Scientist: The target is the flagellar protein FliJ from Oceanospirillaceae, possibly just one domain of it: MNELPQPRHPRGKRLLPVYRQAQQQQQQALADWGQLQQKLLEEEEQRQQLLEYADDYRRQITAPSTGLIQAATIHNTLGFLAQVEQAVQGQAQQINLLKARIERAREVYLTKRGKTDGLQRLIDKLDREWEEQQQKAEQRQADEWANRAAFQRLQQGNS

The starting minibinder is: SYEPTKNAMLAVLEASEGYVEVFDKALKEAKEAGLNTPAYKEFEKRAEEMKEALKEAEAAKNGTQDELMKNLLKMMKKLNELIRAAKAFDAS

Co-folded model of the target and the binder:
């Protein structure tokens, strides 16, 4: 996460601030996407718990029961279940909206990763060009020293 | 985007108050009749736990939807336990 390229080409070195910003934006997009995925897990767990409690309450009004509390319990359970069903429907809607947000966050992350990767490839290309330029300059210096040495031998009349 | 779901959660809280009224009446009548069985004690304990969970959920209704949902689920768990204890007491 905190690794930066070590460019050799001067233009590559000037790209380091841009690369660092792209890397930071990529990491933020990854975190945002991950936070939404965690939220989805929490929302799905909440929906499952609501469904389980609703099922428990339904079983309570269909099980054999006698006594003082039975009629009031059945009445309150039917009203309670109607409201729980509405909450479940609202949760399902929120889950669908969250899934769309997650897909958009994934697309943002992939875009940011592409930018960081593109900058890395540019820096690598500049480094290859820089290395070629250094090799050519070293060759020219070696040729110049050889020519001067040959000229000095001719002036001294060496044989 | 929260308003329809929050309204449904608030309605669940309102509906749960009816349970508390019914169970408090039953506990009061049993106490006046002198009942102090283990089933009565369990019923009384679960009713107190439910009332506390309901109070916490009511306190959360002006908070975030996440806070309200978490407290609502806790209250629903306690209500399940209370209904089971009330049925066991009624059968005893």
């Amino acid at each position: 996460m905190n690794e930066l390229p070590q460019p050799r080409h001067p233009r590559g070195k000037r790209l380091l601030p841009v690369y660092r910003q792209a890397q930071q934006q990529q990491q933020q997009a990854l975190a945002d996407w991950g936070q939404l995925q965690q939220k989805l897990l929490e929302e799905e767990e909440q929906r499952q718990q609501l469904l389980e409690y609703a099922d428990d309450y339904r079983r309570q009004i269909t099980a054999p029961s006698t006594g003082l509390i039975q009629a009031a319990t059945i009445h309150n359970t039917l009203g309670f279940l109607a409201q729980v069903e509405q909450a479940v429907q609202g949760q399902a809607q929120q889950i669908n909206l969250l899934k769309a947000r997650i897909e958009r966050a994934r697309e943002v992350y992939l875009t940011k990763r592409g930018k960081t990767d593109g900058l890395q490839r540019l820096i690598d290309k500049l480094d290859r060009e820089w290395e070629e330029q250094q090799q050519k300059a070293e060759q020219r210096q070696a040729d110049e020293w050889a020519n001067r040495a040959a000229f000095q031998r001719l002036q001294q009349g060496n044989s | 985007s929260y308003e329809p779901t929050k309204n449904a959660m608030l309605a669940v809280l309102e509906a749960s108050e009816g349970y508390v009224e019914v169970f408090d009446k039953a506990l009061k009548e049993a106490k006046e009749a002198g009942l102090n069985t283990p089933a009565y004690k369990e019923f009384e304990k679960r009713a107190e736990e439910m009332k506390e969970a309901l109070k916490e959920a009511e306190a959360a209704k002006n908070g975030t939807q996440d806070e309200l949902m978490k407290n609502l689920l806790k209250m629903m768990k306690k209500l399940n336990e209370l209904i089971r204890a009330a049925k066991a007491f009624d059968a005893s």

Colleague: Every structure and binding outcome here is computed rather than measured.

Scientist: What happens with A15V/D90E in the binder?

Colleague: It is predicted to be deleterious. In the starting design, A15 on helix 1 rests against target F80, and D90 on helix 3 against target G67 and I69. Both side chains grow, and the mutant has no reliable pose, so the cause is unclear.

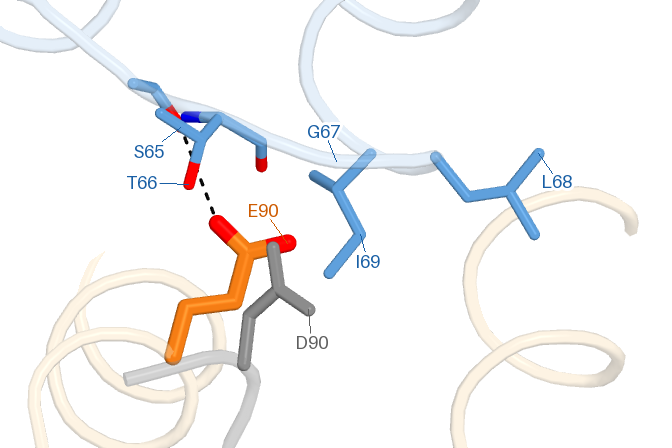
D90E beside target G67 and I69, with the old side chain gray, the new one orange and target residues blue. Throughout, dashed lines are the polar contacts of just the one model drawn; the text follows the consensus of the predictions, so the two can differ.

Scientist: And L73Y, on helix 3?

Colleague: That mutant scores far below the starting design. L73 nestles among target Q46, Q49, L50 and Y53. With tyrosine, no convincing complex emerges; perhaps a rigid ring cannot fit where leucine does.

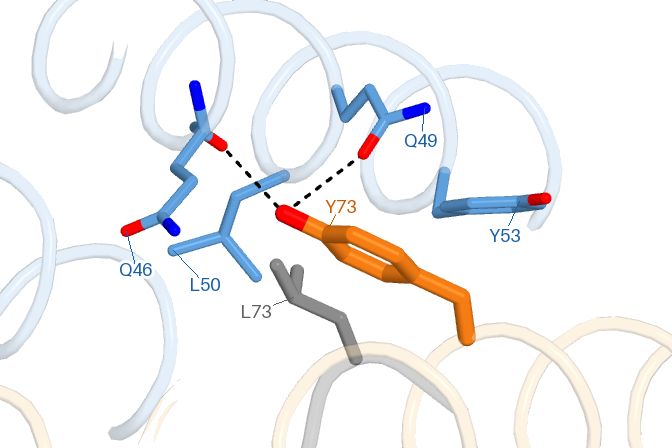
L73Y among target Q46, Q49, L50 and Y53.

Scientist: How does I83Y, further along that helix, fare?

Colleague: It is predicted to be neutral. Isoleucine lies against target Y57 and Q60, while tyrosine keeps only Q60. Binder K87 loses a hydrogen bond to the target backbone, but D90 gains one and F23 reaches target T73, so the changes may cancel. The starting design remains the current lead.

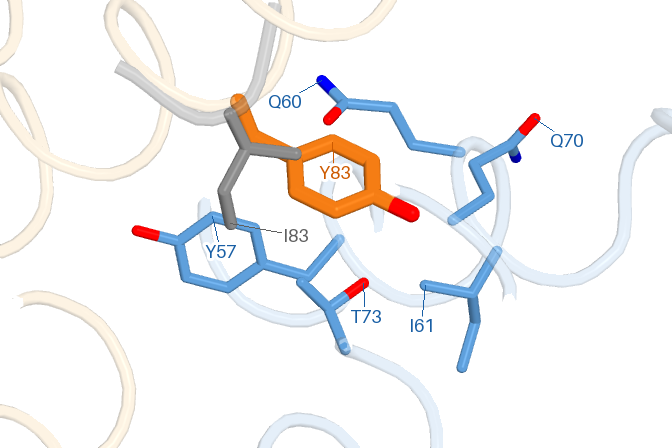
I83Y near target Y57 and Q60.

Scientist: What about L73N/L79I?

Colleague: It underperforms in silico, and its placement is uncertain. Polar asparagine plausibly suits the surface around target L50 and Y53 less well than leucine. But L79, also on helix 3, lies against target F80, and isoleucine's branching could disturb that contact too.

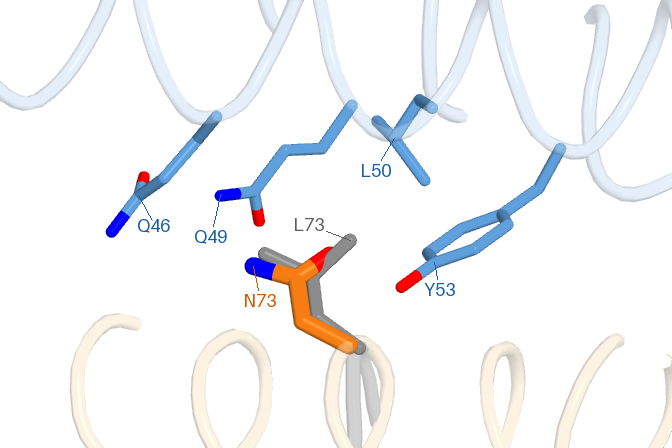
L73N laid onto the earlier design's pose, near target Q46, Q49, L50 and Y53.

Scientist: Suppose we combine mutations at the end of helix 3, as D90E/A91S?

Colleague: That is a better predicted binder and becomes the current lead. E90 keeps aspartate's contacts with target G67 and I69 and adds hydrogen bonds to the backbone of L68, I69 and Q70. The longer side chain probably reaches that backbone more easily. S91 only grazes target Q70, where alanine had no steady contact, though neither mutation is tested alone. This also casts suspicion on A15V in the earlier pair.

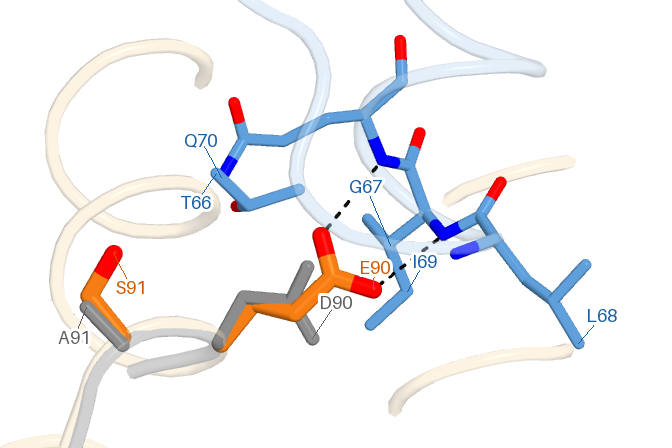
D90E/A91S beside target T66 through Q70.

Scientist: What does R46K do on helix 2?

Colleague: It is expected to hurt. Neither arginine nor lysine makes steady contact with the target, and the charge is unchanged. Binder S16 loses touch with target F80, but the contacts offer no clear explanation.

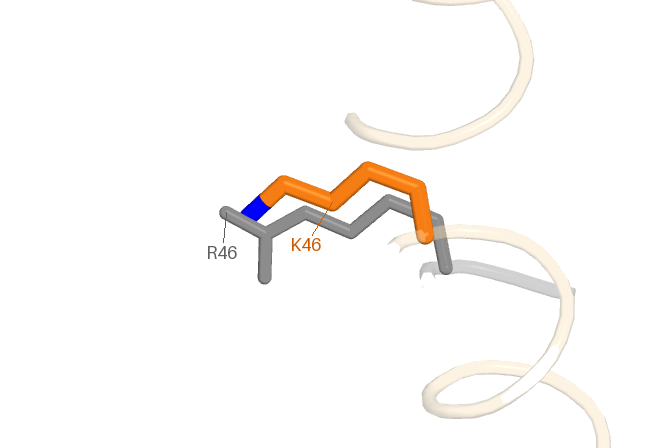
R46K, with no target residue close enough to draw.

Scientist: And L73A/R84Q, both on helix 3?

Colleague: The pair is predicted to be strongly deleterious. A73 retains target L50 but gives up Q46, Q49 and Y53. R84 only brushes target D56 in the current lead, and uncharged glutamine brushes Q60 instead. Lost packing seems the likelier cause, since every replacement of L73 so far appears in a poorer mutant.

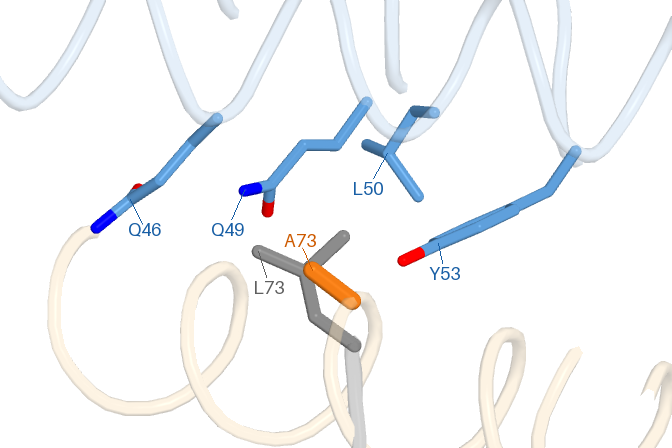
L73A opposite target Q46, Q49, L50 and Y53.

Scientist: How about N80D/A86K, on the same helix?

Colleague: It scores below the current lead. Binder N80 hydrogen-bonds to target D56 and Q60. Aspartate still fits against target Y53, D56 and Y57, but loses those bonds and brings a negative charge next to D56, which probably repels it. Lysine at 86 also gives up alanine's faint contact with target I69.

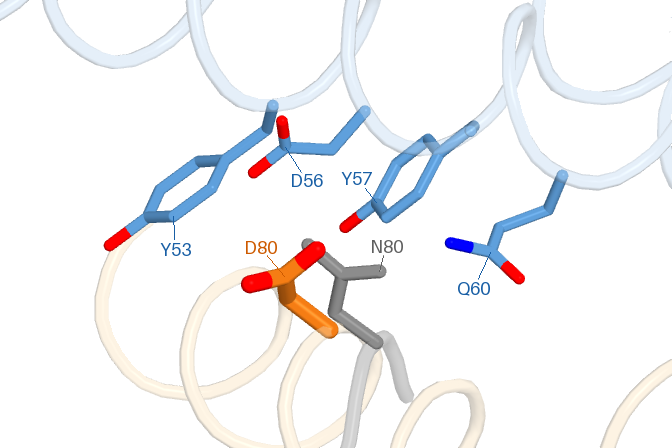
N80D near target Y53, D56, Y57 and Q60.

Scientist: What comes of M76I/E90W?

Colleague: It is a much poorer predicted binder, with no dependable pose. Binder M76, midway along helix 3, fits among target L50, Y53, Y57 and V84, where branched isoleucine may adapt less well than flexible methionine. Tryptophan at 90 also lacks the carboxylate that can accept hydrogen bonds from the target backbone. Either could matter.

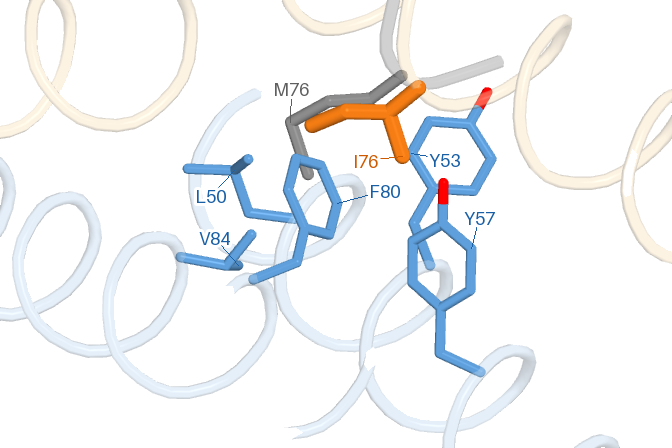
M76I among target L50, Y53, Y57, F80 and V84.

Scientist: And R84Y/E90W?

Colleague: This one underperforms badly in silico. W90 still touches target I69, but glutamate's hydrogen bonds to the backbone of L68, I69 and Q70 are gone. Y84 merely exchanges arginine's glancing contact with target D56 for one with Q60. I suspect the lost bonds, though the mutations come together.

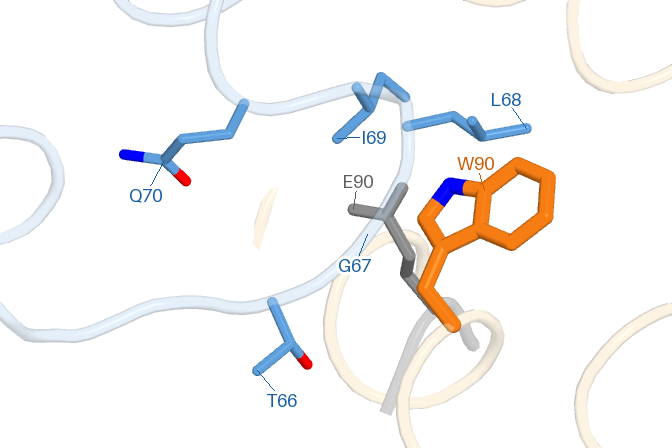
E90W beside target T66 through Q70.

Scientist: What if we take V12A/M76F?

Colleague: That is expected to hurt considerably. V12 on helix 1 meets target F80, Q83 and V84, and alanine offers less hydrophobic surface. Phenylalanine may meanwhile crowd methionine's site between target L50, Y53 and Y57. Without a trustworthy pose, both ideas remain inferences.

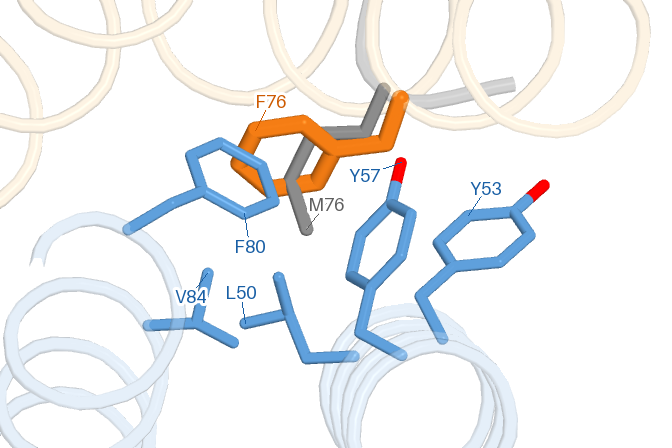
M76F among target L50, Y53, Y57, F80 and V84.

Scientist: Where does G18N/K87A land?

Colleague: It scores above the current lead and takes its place. Position 18 on helix 1 skims target N76 both before and after, and position 87 on helix 3 stays against target Q70. The contacts don't explain the gain. Replacing glycine might steady a helix, and alanine favors helices, but neither can take sole credit.

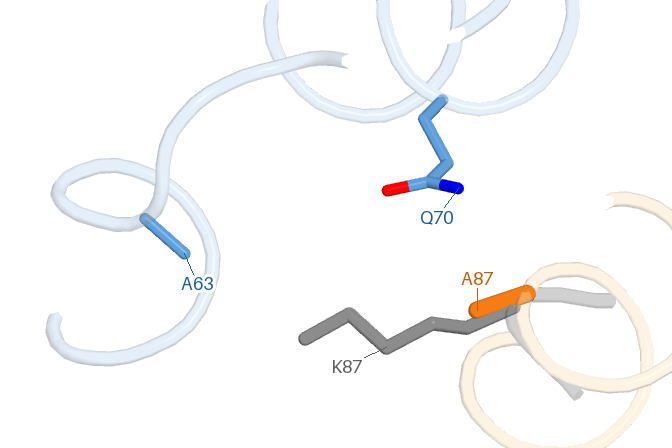
K87A near target A63 and Q70.

Scientist: What about Y19Q/N80W?

Colleague: It is predicted to be highly deleterious, and no clear binding pose remains. Y19 on helix 1 lies against target N76, T77 and F80 and hydrogen-bonds to T77; glutamine removes its ring. Tryptophan puts bulk where binder N80 bonds to target D56 and Q60. Either change could spoil the fit.

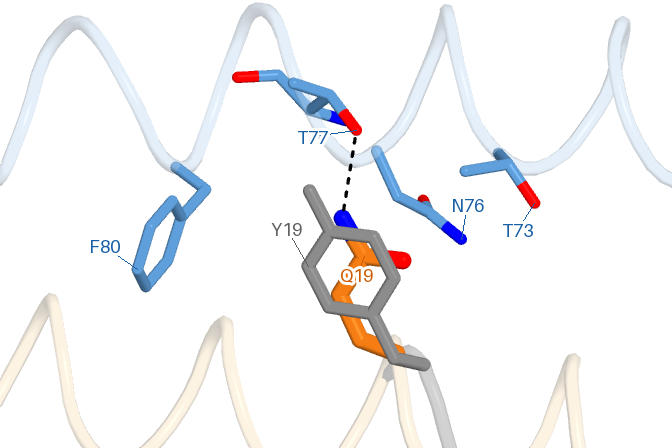
Y19Q near target T73, N76, T77 and F80.

Scientist: And Y19H by itself?

Colleague: It outperforms the current lead in silico and is carried forward. The pose shifts: histidine leaves tyrosine's partners, hydrogen-bonds to target Y57, and rests against Y57 and A72. Binder A8, A11 and N18 gain packing with target Q83, F80 and N76, respectively, while binder T5 lets go of target G90 and Q94. A smaller ring that can still hydrogen-bond may let helix 1 settle better.

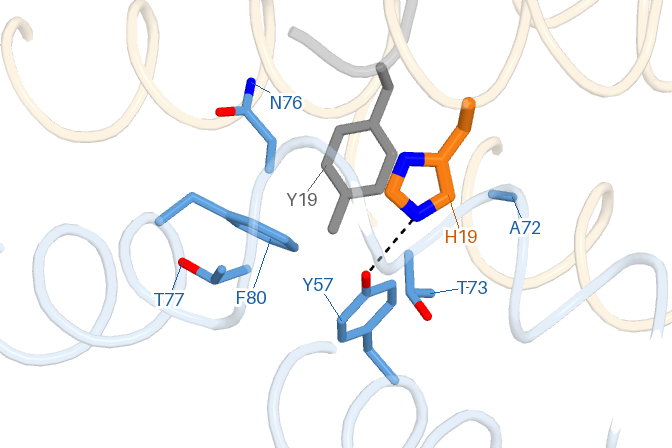
Y19H with target Y57, A72, T77 and F80.

Scientist: How does L72W/E90K compare?

Colleague: It is a poorer predicted binder. On helix 3, tryptophan keeps leucine's contact with target L50 and extends to V84 and A87. However, K90 loses glutamate's packing and backbone hydrogen bond at target L68, and scarcely reaches G67. Helix 1's contacts change too. That lost bond may outweigh the added packing, or tryptophan itself may be too large.

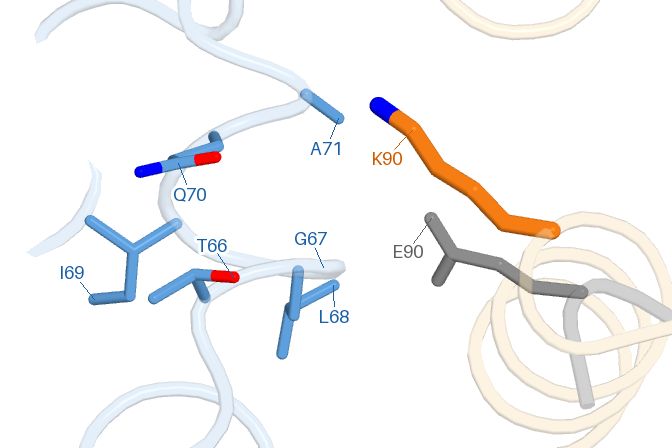
E90K beside target T66 through A71.

Scientist: What does N7Q do, early in helix 1?

Colleague: It is expected to make no real difference, so the current lead stays. Both amides only brush target Q83, and the extra length finds no new partner.

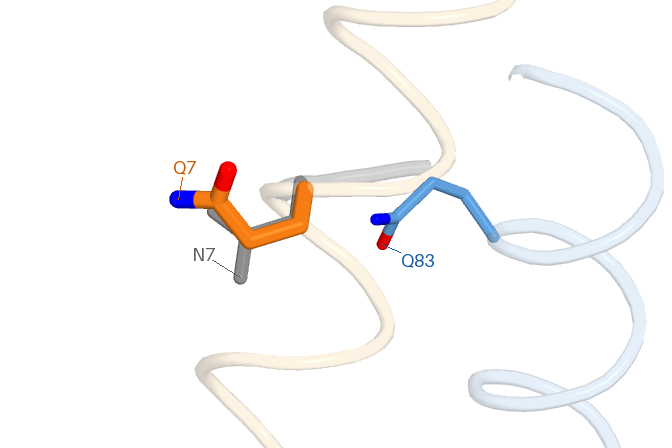
N7Q near target Q83.

Scientist: And V22R, later in that helix?

Colleague: It scores below the current lead. Valine sits against target A71 and A72. Arginine keeps A72 and hydrogen-bonds to the backbone of A71, but binder A8, A11 and N18 lose the packing they gained with Y19H. A compact hydrophobic side chain seems to suit these alanines better than a long, charged one.

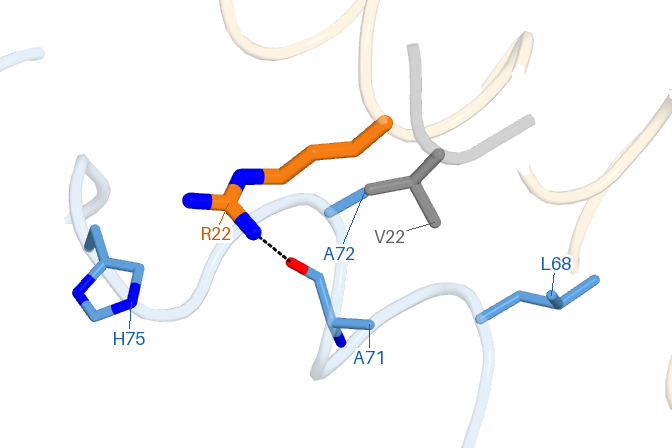
V22R near target L68, A71, A72 and H75.

Scientist: Which design comes out best overall?

Colleague: The one carrying G18N/Y19H/K87A/D90E/A91S. It is a far better predicted binder than the start, with a confidently modelled interface: SYEPTKNAMLAVLEASENHVEVFDKALKEAKEAGLNTPAYKEFEKRAEEMKEALKEAEAAKNGTQDELMKNLLKMMKKLNELIRAAAAFESS

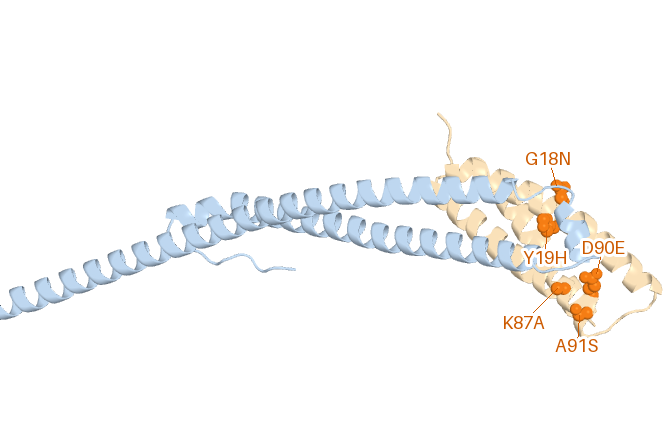
The final complex, with the target pale blue, the binder pale orange and side chains that differ from the start as orange spheres.

Scientist: So what does this target want from a binder?

Colleague: The predictions favor hydrophobic packing from helices 1 and 3, supported by well-placed hydrogen bonds. On binder helix 3, they favor leucine at 73 against target L50 and Y53, with flexible methionine at 76 reaching Y53, A54 and F80. Binder position 80 suits a neutral amide bonding to target Q60, and position 90 a glutamate reaching the backbone at target L68.

On binder helix 1, they favor small nonpolar residues at 8, 11, 12 and 15 around target F80, histidine at 19 bonding to target Y57, and valine at 22 against target A71 and A72. Binder positions 7 and 83 tolerate the replacements tried.

The predictions argue against tyrosine at binder 73 and arginine at 22. With less certainty, because those mutations come in pairs, they also disfavor shrinking binder L73, branched or aromatic residues at 76, a negative charge beside target D56, and tryptophan or lysine in place of binder E90.